Client: The target is an excisionase-family DNA-binding domain protein from Ruminococcus, possibly just one domain of it: MALTKKSYNKMFKNYPDVVSAKDVAEMVGIGLKKAYRLLRTGEIRAFRCGNTFKAAKIEVIEYIYVRQCAQQKGDDPDKK

My starting design is an antibody Fv: VH: DVQLVESGGGLVQPGGSRKLSCSASGFTFSSYDMHWVRQAPEKGLEWVAYIIDDGSEQYYADTVKGRFTISRDDPKNTLFLQMTSLRSEDTAMYYCVRVGYEDGSPLLDFWGQGTTLTVSS VL: DIVMTQATSSVPVTPGESVSISCRSSKSYPGNYALKLLYWFLQRPGQSPQLLIYRGSNRFSGVPDRFSGSGSGTAFTLTISRLEAEDVGVYYCMQSSEDSFTFGAGTKLELK

Computed backbone of the complex, before any changes:
Amino acid sequence: MALTKKSYNKMFKNYPDVVSAKDVAEMVGIGLKKAYRLLRTGEIRAFRCGNTFKAAKIEVIEYIYVRQCAQQKGDDPDKK
Amino acid sequence: DVQLVESGGGLVQPGGSRKLSCSASGFTFSSYDMHWVRQAPEKGLEWVAYIIDDGSEQYYADTVKGRFTISRDDPKNTLFLQMTSLRSEDTAMYYCVRVGYEDGSPLLDFWGQGTTLTVSS
Amino acid sequence: DIVMTQATSSVPVTPGESVSISCRSSKSYPGNYALKLLYWFLQRPGQSPQLLIYRGSNRFSGVPDRFSGSGSGTAFTLTISRLEAEDVGVYYCMQSSEDSFTFGAGTKLELK
Repeated sequence: MALTKKSYNKMFKNYPDVVSAKDVAEMVGIGLKKAYRLLRTGEIRAFRCGNTFKAAKIEVIEYIYVRQCAQQKGDDPDKK
Repeated sequence: DVQLVESGGGLVQPGGSRKLSCSASGFTFSSYDMHWVRQAPEKGLEWVAYIIDDGSEQYYADTVKGRFTISRDDPKNTLFLQMTSLRSEDTAMYYCVRVGYEDGSPLLDFWGQGTTLTVSS
Repeated sequence: DIVMTQATSSVPVTPGESVSISCRSSKSYPGNYALKLLYWFLQRPGQSPQLLIYRGSNRFSGVPDRFSGSGSGTAFTLTISRLEAEDVGVYYCMQSSEDSFTFGAGTKLELK
């Protein structure tokens, strides 16, 4: 059963509204290197603060939701 | 003015090796991710590789993994593509591409004139 | 792996007209997520490619407002209103992902 975006908002309630790449890695359940790749490629919309990437929490949730929907259809764009 | 000038192409035999260079000027080279993109004769564009601004990570298209190595020499403002085990399908115009970053997106915002590699026996 | 399809290889055009160029992704995403990863490039005859559109609809600096991008799901469109002679060339769509960047095969605009 797919979770809603509202359910993910609730699940990640204790994360700040602006998250670091480390937070992204934890929220998505991936390694830090892959989290940086998602931010650099624009798959998770981000902005740079000096040498670091930051993202709005809602953008991370959008990414998770999109992957969940692709998984239900038998596709996984992140399978690599 | 931003300039990217590729060099090092030419005729190479199958199985051979070649190193392409890209000389950058008019911007702070060390602040930008860089790509190689190629275009085979009368065909479309194909992404080949990219290297991030501090040089610590490199990514490759599946078609070139294990054969091509992207690298950079920031003090010399130069991007490289070391190619080995060349095949006829590697014949293409090779472009050096600068990557800006805006609104959460990498922007392939400046392209060099390209250098032609021909792999033929 | 994502495949980007530009089904039309060539479109004859006349200056002053509006034209639309289509691009389709092999991957489906809800809403406009895929559009946020979509880019358009123009390669004029004898020139290197240049960026026109990023995030599906944002014009790159210096790109005239006659260029606009749209789409959703797997279907994307570049529209050129009031086409000018210098707009001829090959238009490529591209979609980014974590590991790669995938171009369509291109759509050539050429004067009638």

How does it sit?

Consultant: Every structure and binding effect here is a computed estimate that only experiments could confirm. Numbering runs sequentially along each chain. HC and LC mark the binder's heavy and light chains, and unprefixed residues are the target's.

The heavy chain faces a basic surface. HC D33 forms a salt bridge with R40, HC D53 with R40 and R48, and HC D103 with R45, while HC Y101 lies against R48 and F53. On the light chain, CDR-L1 covers V66 and C69, and CDR-L3 reaches K34, T41 and E43.

Client: HC E57, in CDR-H2, rests against K33. Predict the outcome of HC E57W on complex formation.

Consultant: Complex formation is predicted to be favoured, so this mutant becomes the running best. The tryptophan touches both K33 and Y36, and HC Q58 and HC Y59 gain hydrogen bonds to K33. A broad ring probably covers this helix better than glutamate does, outweighing a few polar contacts lost elsewhere.

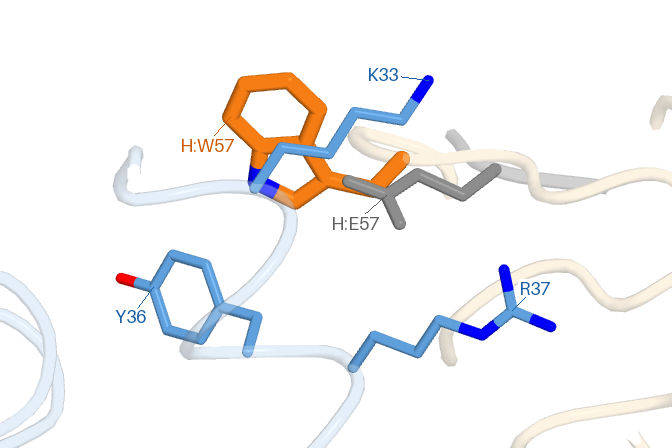
HC E57W beside K33, Y36 and R37, with the old side chain gray, the new one orange and target residues blue. Here and below, any dashes link polar atoms that lie close in one sampled model; the description keeps to bonds found in a majority of the models.

Client: HC Y50, also in CDR-H2, contacts R40. Is HC Y50W expected to increase affinity?

Consultant: Yes, an increase is expected, and the substitution carries forward. The larger ring spans R37, R40 and T41. Aromatic faces pair well with arginine side chains, so the wider coverage is the likely benefit.

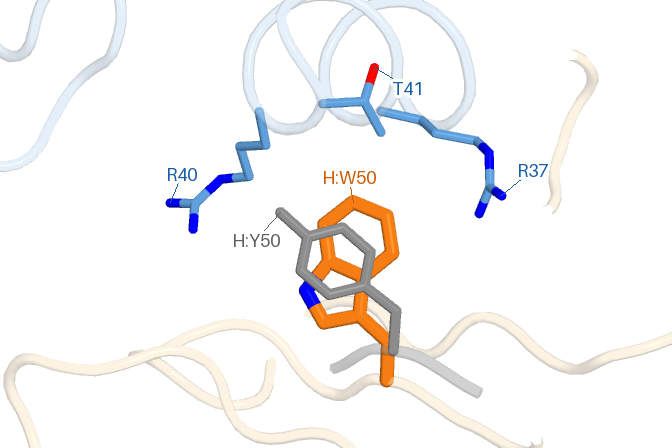
HC Y50W with R37, R40 and T41.

Client: LC S96, in CDR-L3, hydrogen-bonds to the backbone of T41. Tell me what LC S96T does to affinity.

Consultant: It leaves predicted affinity about unchanged, so serine stays. Threonine loses the bond and only grazes T41 and E43, while LC E98 gains bonds to K34 and R37. These changes may roughly cancel.

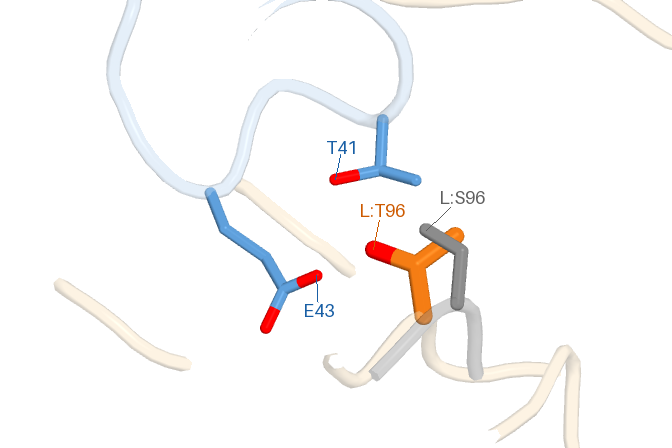
LC S96T with T41 and E43.

Client: Next door, LC S97 just brushes E43. Tell me plainly whether LC S97N helps or harms binding.

Consultant: It is predicted to help, and joins the running best. Asparagine hydrogen-bonds to R67, as do LC Y29 and LC Y33 in this mutant. The longer amide seems to reach an arginine that serine cannot.

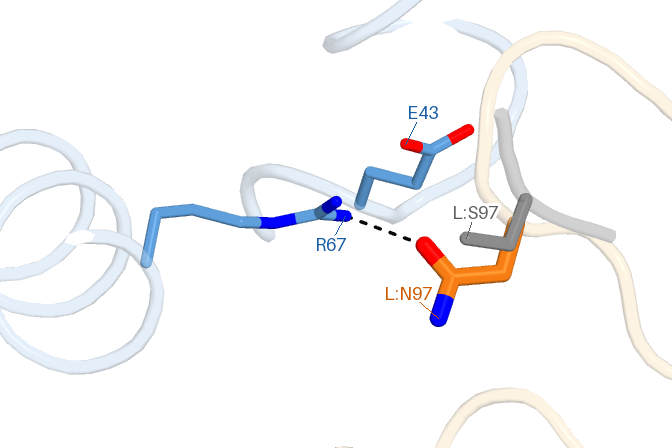
LC S97N with E43 and R67.

Client: HC I52, in CDR-H2, leans on R40. What is the outcome of HC I52V for complex formation?

Consultant: It is predicted to be essentially unaffected, and isoleucine stays. Valine still meets R40, which suggests that isoleucine's extra carbon contributes little.

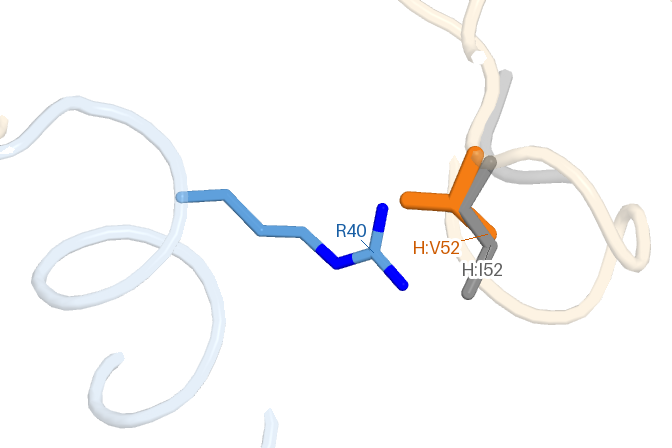
HC I52V with R40.

Client: LC Y29, in CDR-L1, hydrogen-bonds to R67 and lies against R67 and A70. Should I expect LC Y29V to increase affinity?

Consultant: No; a large decrease is expected, so tyrosine stays. Valine makes no lasting target contact, and the bonds from LC Y33 and LC N97 to R67 also go. The ring may help hold the arginine where its other partners can reach it.

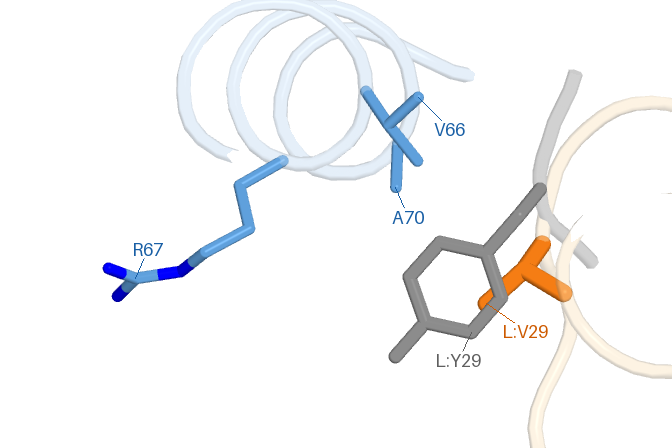
LC Y29V with V66, R67 and A70.

Client: HC W57 touches K33 and Y36, while LC G31, in CDR-L1, has no steady partner. What does HC W57Y + LC G31D do to affinity?

Consultant: It raises predicted affinity, and both substitutions enter the running best. HC Y57 keeps K33 and Y36. LC D31 forms a salt bridge with K5, though it also sits against the like-charged E62. The backbone at LC S26 and LC S28 now hydrogen-bonds to Q71, Q72 and K73, at the start of the target's tail. Those additions could explain the gain, but neither substitution can be credited alone.

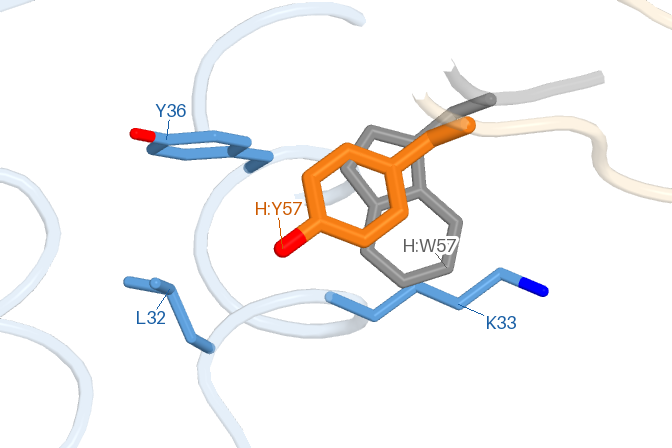
HC W57Y with L32, K33 and Y36.

Client: HC Y101, in CDR-H3, lies against R48 and F53. Does HC Y101F help or harm binding?

Consultant: It is predicted to harm binding, so it is not kept. Phenylalanine retains F53 but trades R48 for R40 and A46, and the light chain's bonds to the tail disappear. The hydroxyl may help position the ring, although it has no hydrogen bond to the target in the running best.

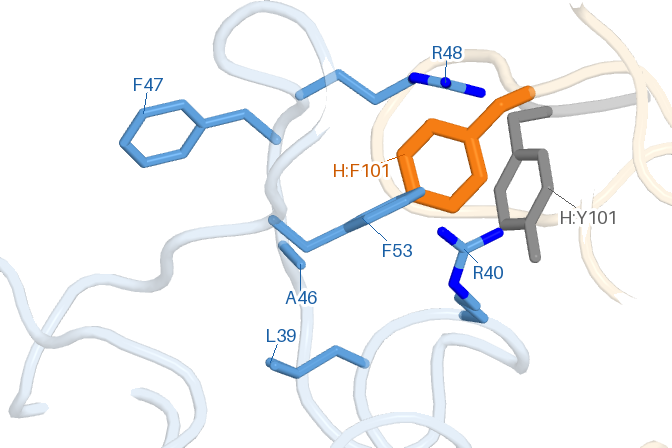
HC Y101F with L39, R40, A46, F47, R48 and F53.

Client: In CDR-L1, LC K27 skims Q71, Q72 and K73. LC Y33 hydrogen-bonds to the E43 backbone and contacts E43 and V66. Predict complex formation for LC K27M + LC Y33V.

Consultant: It is predicted to be strongly disfavoured, and neither substitution is kept. Neither new residue holds a target contact, and the binder shifts position. Losing the tyrosine looks the likelier cause, since it had firmer contacts, but this pair cannot settle that.

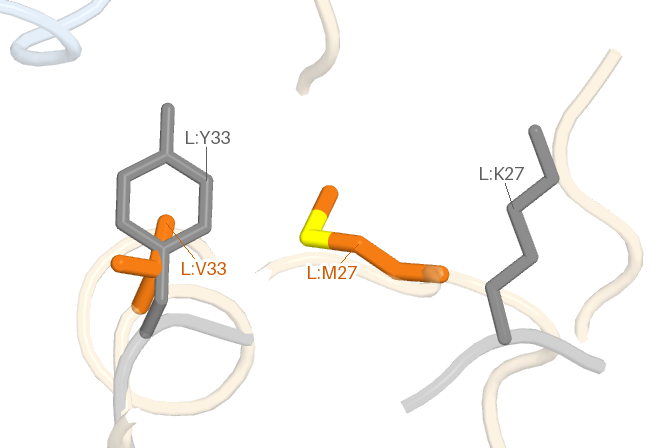
LC K27M + LC Y33V, with the old binder laid onto the new pose and no target residue near enough to draw.

Client: LC N97 has its hydrogen bond to R67. Is LC N97Y expected to increase affinity?

Consultant: No; a steep decrease is expected, and asparagine stays. Tyrosine settles against E43 and gives up the R67 bond, while LC S26 loses its hold on the tail. Taken with serine, this suggests the position needs a polar group of the right length to meet R67.

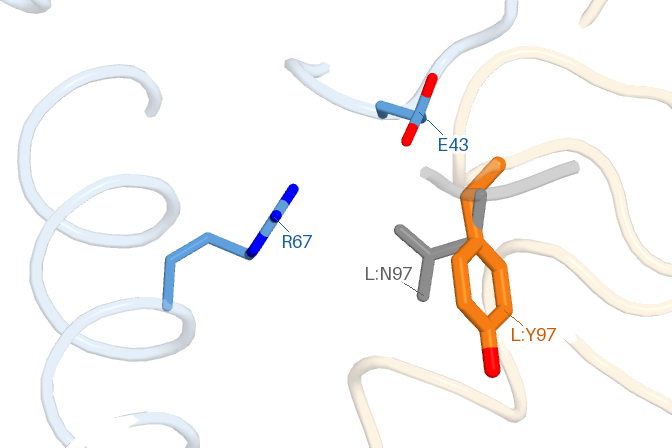
LC N97Y with E43 and R67.

Client: LC P30, in CDR-L1, sits against Y65, V66 and C69. Tell me what LC P30W does to affinity.

Consultant: It lowers predicted affinity sharply, so proline remains. Tryptophan keeps Y65 and C69 but loses V66, and the loop's bonds to the tail vanish. Proline's compact, rigid ring probably both fits this hydrophobic patch and shapes the loop.

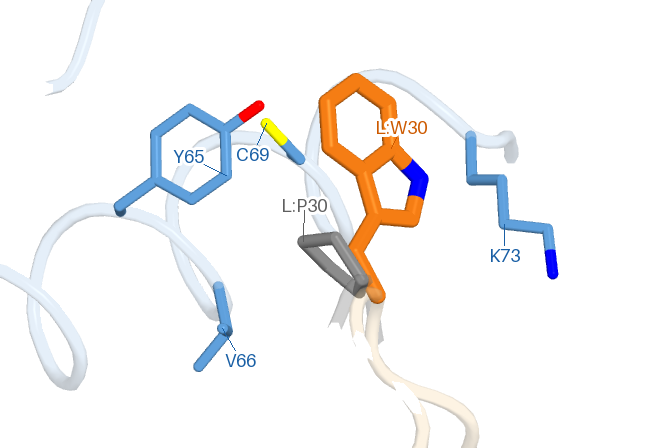
LC P30W with Y65, V66, C69 and K73.

Client: Back to LC S96 and its bond to the T41 backbone. Plainly, does LC S96Y help or harm?

Consultant: It harms predicted binding considerably and is dropped. Tyrosine touches T41 without the bond, and LC N97 loses R67. Threonine also lacks that bond at no clear cost, so bulk is the more probable problem.

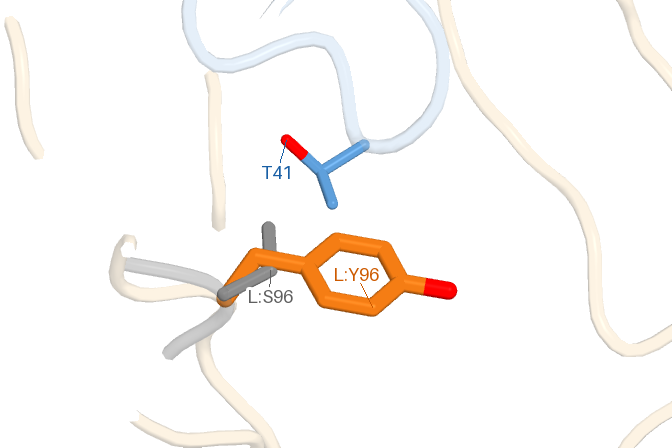
LC S96Y with T41.

Client: HC Y59, in CDR-H2, hydrogen-bonds to the K33 backbone and lies along K33 and R37. LC L37, in CDR-L1, touches E43. How does HC Y59G + LC L37W affect complex formation?

Consultant: It is predicted to be heavily disfavoured, and the running best stands. The binder has no reliable placement, so there are no new contacts to read. Removing one ring, crowding E43 with another, or both could be responsible.

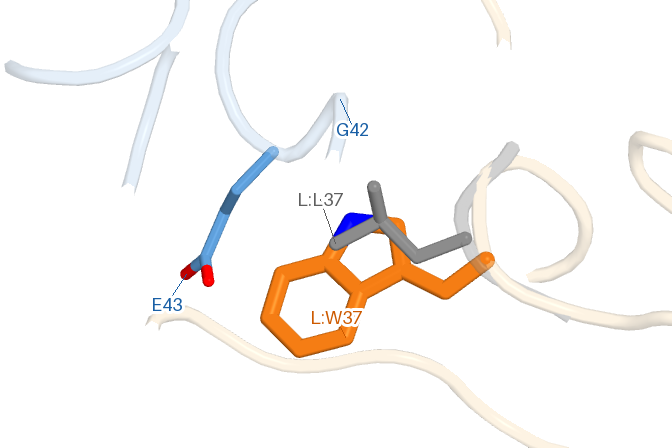
LC L37W with G42 and E43.

Client: HC S31, in CDR-H1, makes only glancing contact with R48. Is an increase in affinity expected from HC S31D?

Consultant: No; a large decrease is expected, so serine stays. Despite the opposite charges, aspartate still only grazes R48 and forms no salt bridge. The light chain's distant bonds to the tail are lost, but the local contacts do not explain the drop.

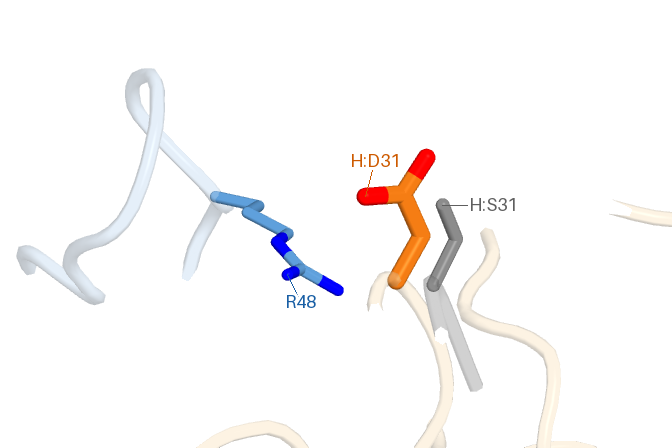
HC S31D with R48.

Client: Returning to HC Y101, against R48 and F53, what does HC Y101N do to affinity?

Consultant: It lowers predicted affinity greatly and is not carried forward. Asparagine finds no stable partner, and the tail bonds go again. It fares worse than phenylalanine, which suggests that the ring matters, with tyrosine the best fit of the three.

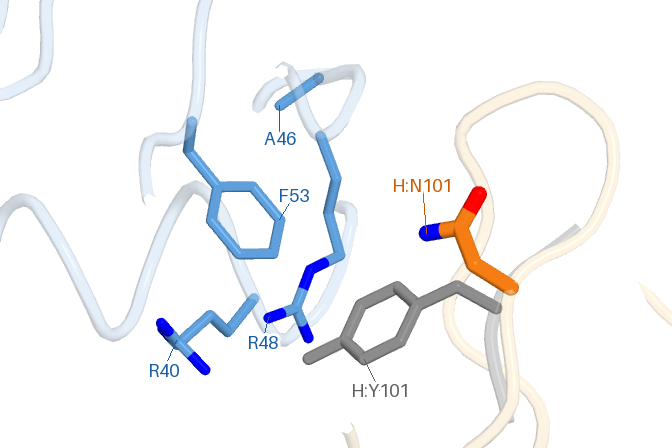
HC Y101N with R40, A46, R48 and F53.

Client: HC Y59 still contacts K33 and R37. Does HC Y59D, on its own, help or harm binding?

Consultant: It is predicted to harm binding severely, so tyrosine stays. Again the binder cannot be placed with confidence. A negative charge near these basic residues apparently cannot replace the ring and its bond to the K33 backbone.

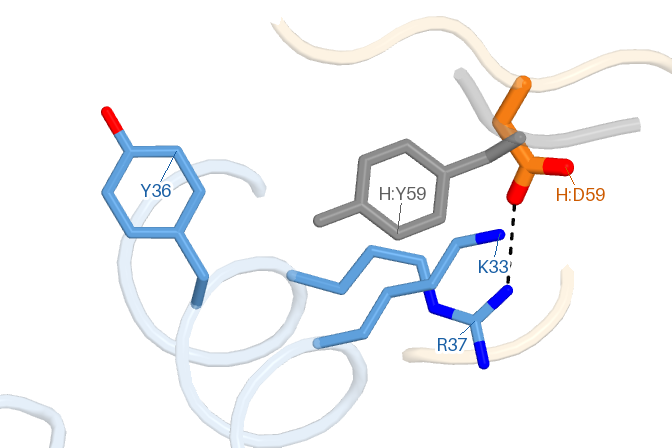
HC Y59D with K33, Y36 and R37.

Client: HC Y57 rests on K33 and Y36. Predict the outcome of HC Y57E, which restores the starting residue.

Consultant: Complex formation is predicted to be strongly disfavoured, and the running best is unchanged. Glutamate does form a salt bridge with K33, but Y36 is lost, along with the bonds from HC Q58 and HC Y59 to K33. Both tryptophan and tyrosine come with those contacts, so aromatic coverage seems to be worth more here than a charge pair.

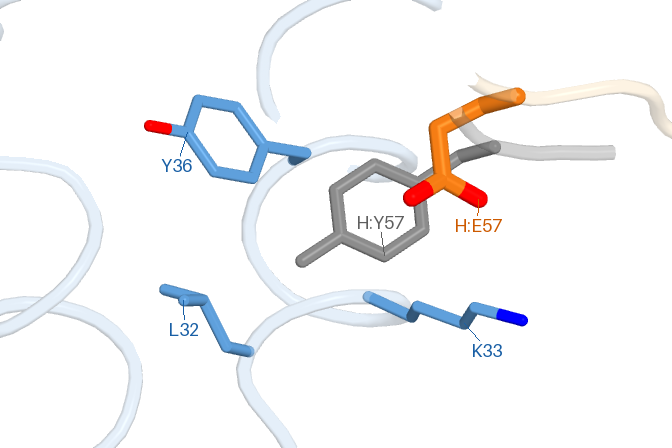
HC Y57E with L32, K33 and Y36.

Client: LC Y33 bonds to the E43 backbone and touches E43 and V66. Is LC Y33G expected to increase affinity?

Consultant: No; a major decrease is expected, and tyrosine is retained. Glycine has no lasting contact, the binder shifts, and the tail bonds break. This resembles the double mutant containing LC Y33V and suggests that the tyrosine steadies the light chain by spanning E43 and V66.

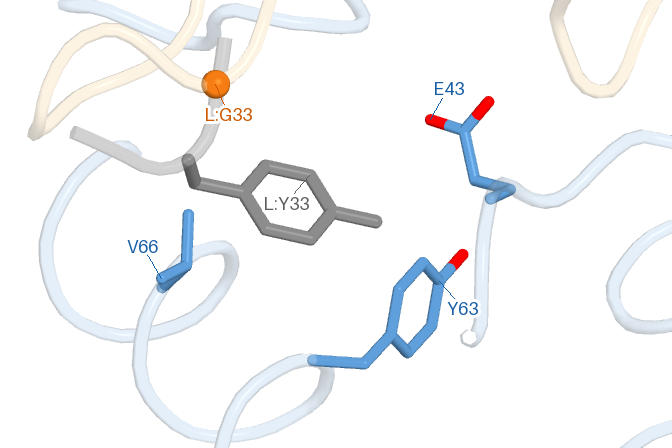
LC Y33G with E43, Y63 and V66.

Client: Which design is best overall?

Consultant: The one carrying HC Y50W + HC E57Y + LC G31D + LC S97N. It is predicted to bind far better than the start, with a confidently modelled interface.

Its sequence is: VH: DVQLVESGGGLVQPGGSRKLSCSASGFTFSSYDMHWVRQAPEKGLEWVAWIIDDGSYQYYADTVKGRFTISRDDPKNTLFLQMTSLRSEDTAMYYCVRVGYEDGSPLLDFWGQGTTLTVSS VL: DIVMTQATSSVPVTPGESVSISCRSSKSYPDNYALKLLYWFLQRPGQSPQLLIYRGSNRFSGVPDRFSGSGSGTAFTLTISRLEAEDVGVYYCMQSNEDSFTFGAGTKLELK

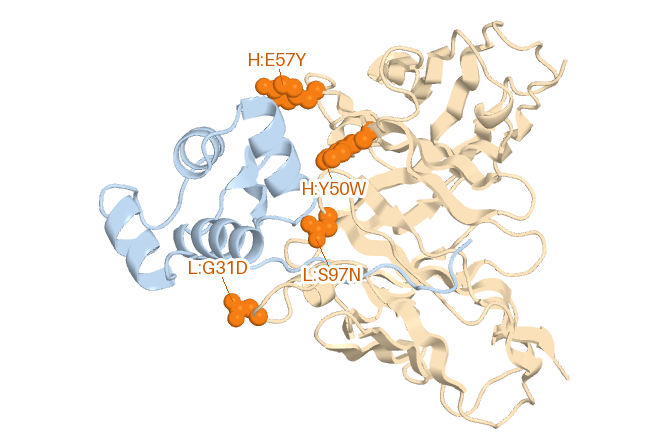
The whole final complex, with the target pale blue, the binder pale orange and side chains that differ from the start as orange spheres.

Client: So what does this target want from a binder?

Consultant: The predictions favour aromatic rings along the basic helix from K33 to T41: tryptophan at HC 50, tyrosine or tryptophan at HC 57, and tyrosine at HC 59. They also favour tyrosine at HC 101, against R48 and F53. HC D33, HC D53 and HC D103 keep their salt bridges to the surrounding arginines, and HC 52 accepts isoleucine or valine.

On the light chain, they favour LC Y29, LC P30 and LC Y33 around V66, asparagine at LC 97 to meet R67, and a small residue such as serine or threonine at LC 96. LC D31 reaches K5, though its benefit is not separated from that of HC Y57. The CDR-L1 backbone bonds to the tail look worth preserving, as many weaker mutants lose them.

They disfavour shrinking the contact tyrosines and putting large rings at LC 30, LC 96 or LC 97. Nor is a nearby positive charge reason enough to add an acid: at HC 31, HC 57 and HC 59, doing so is predicted to weaken binding greatly.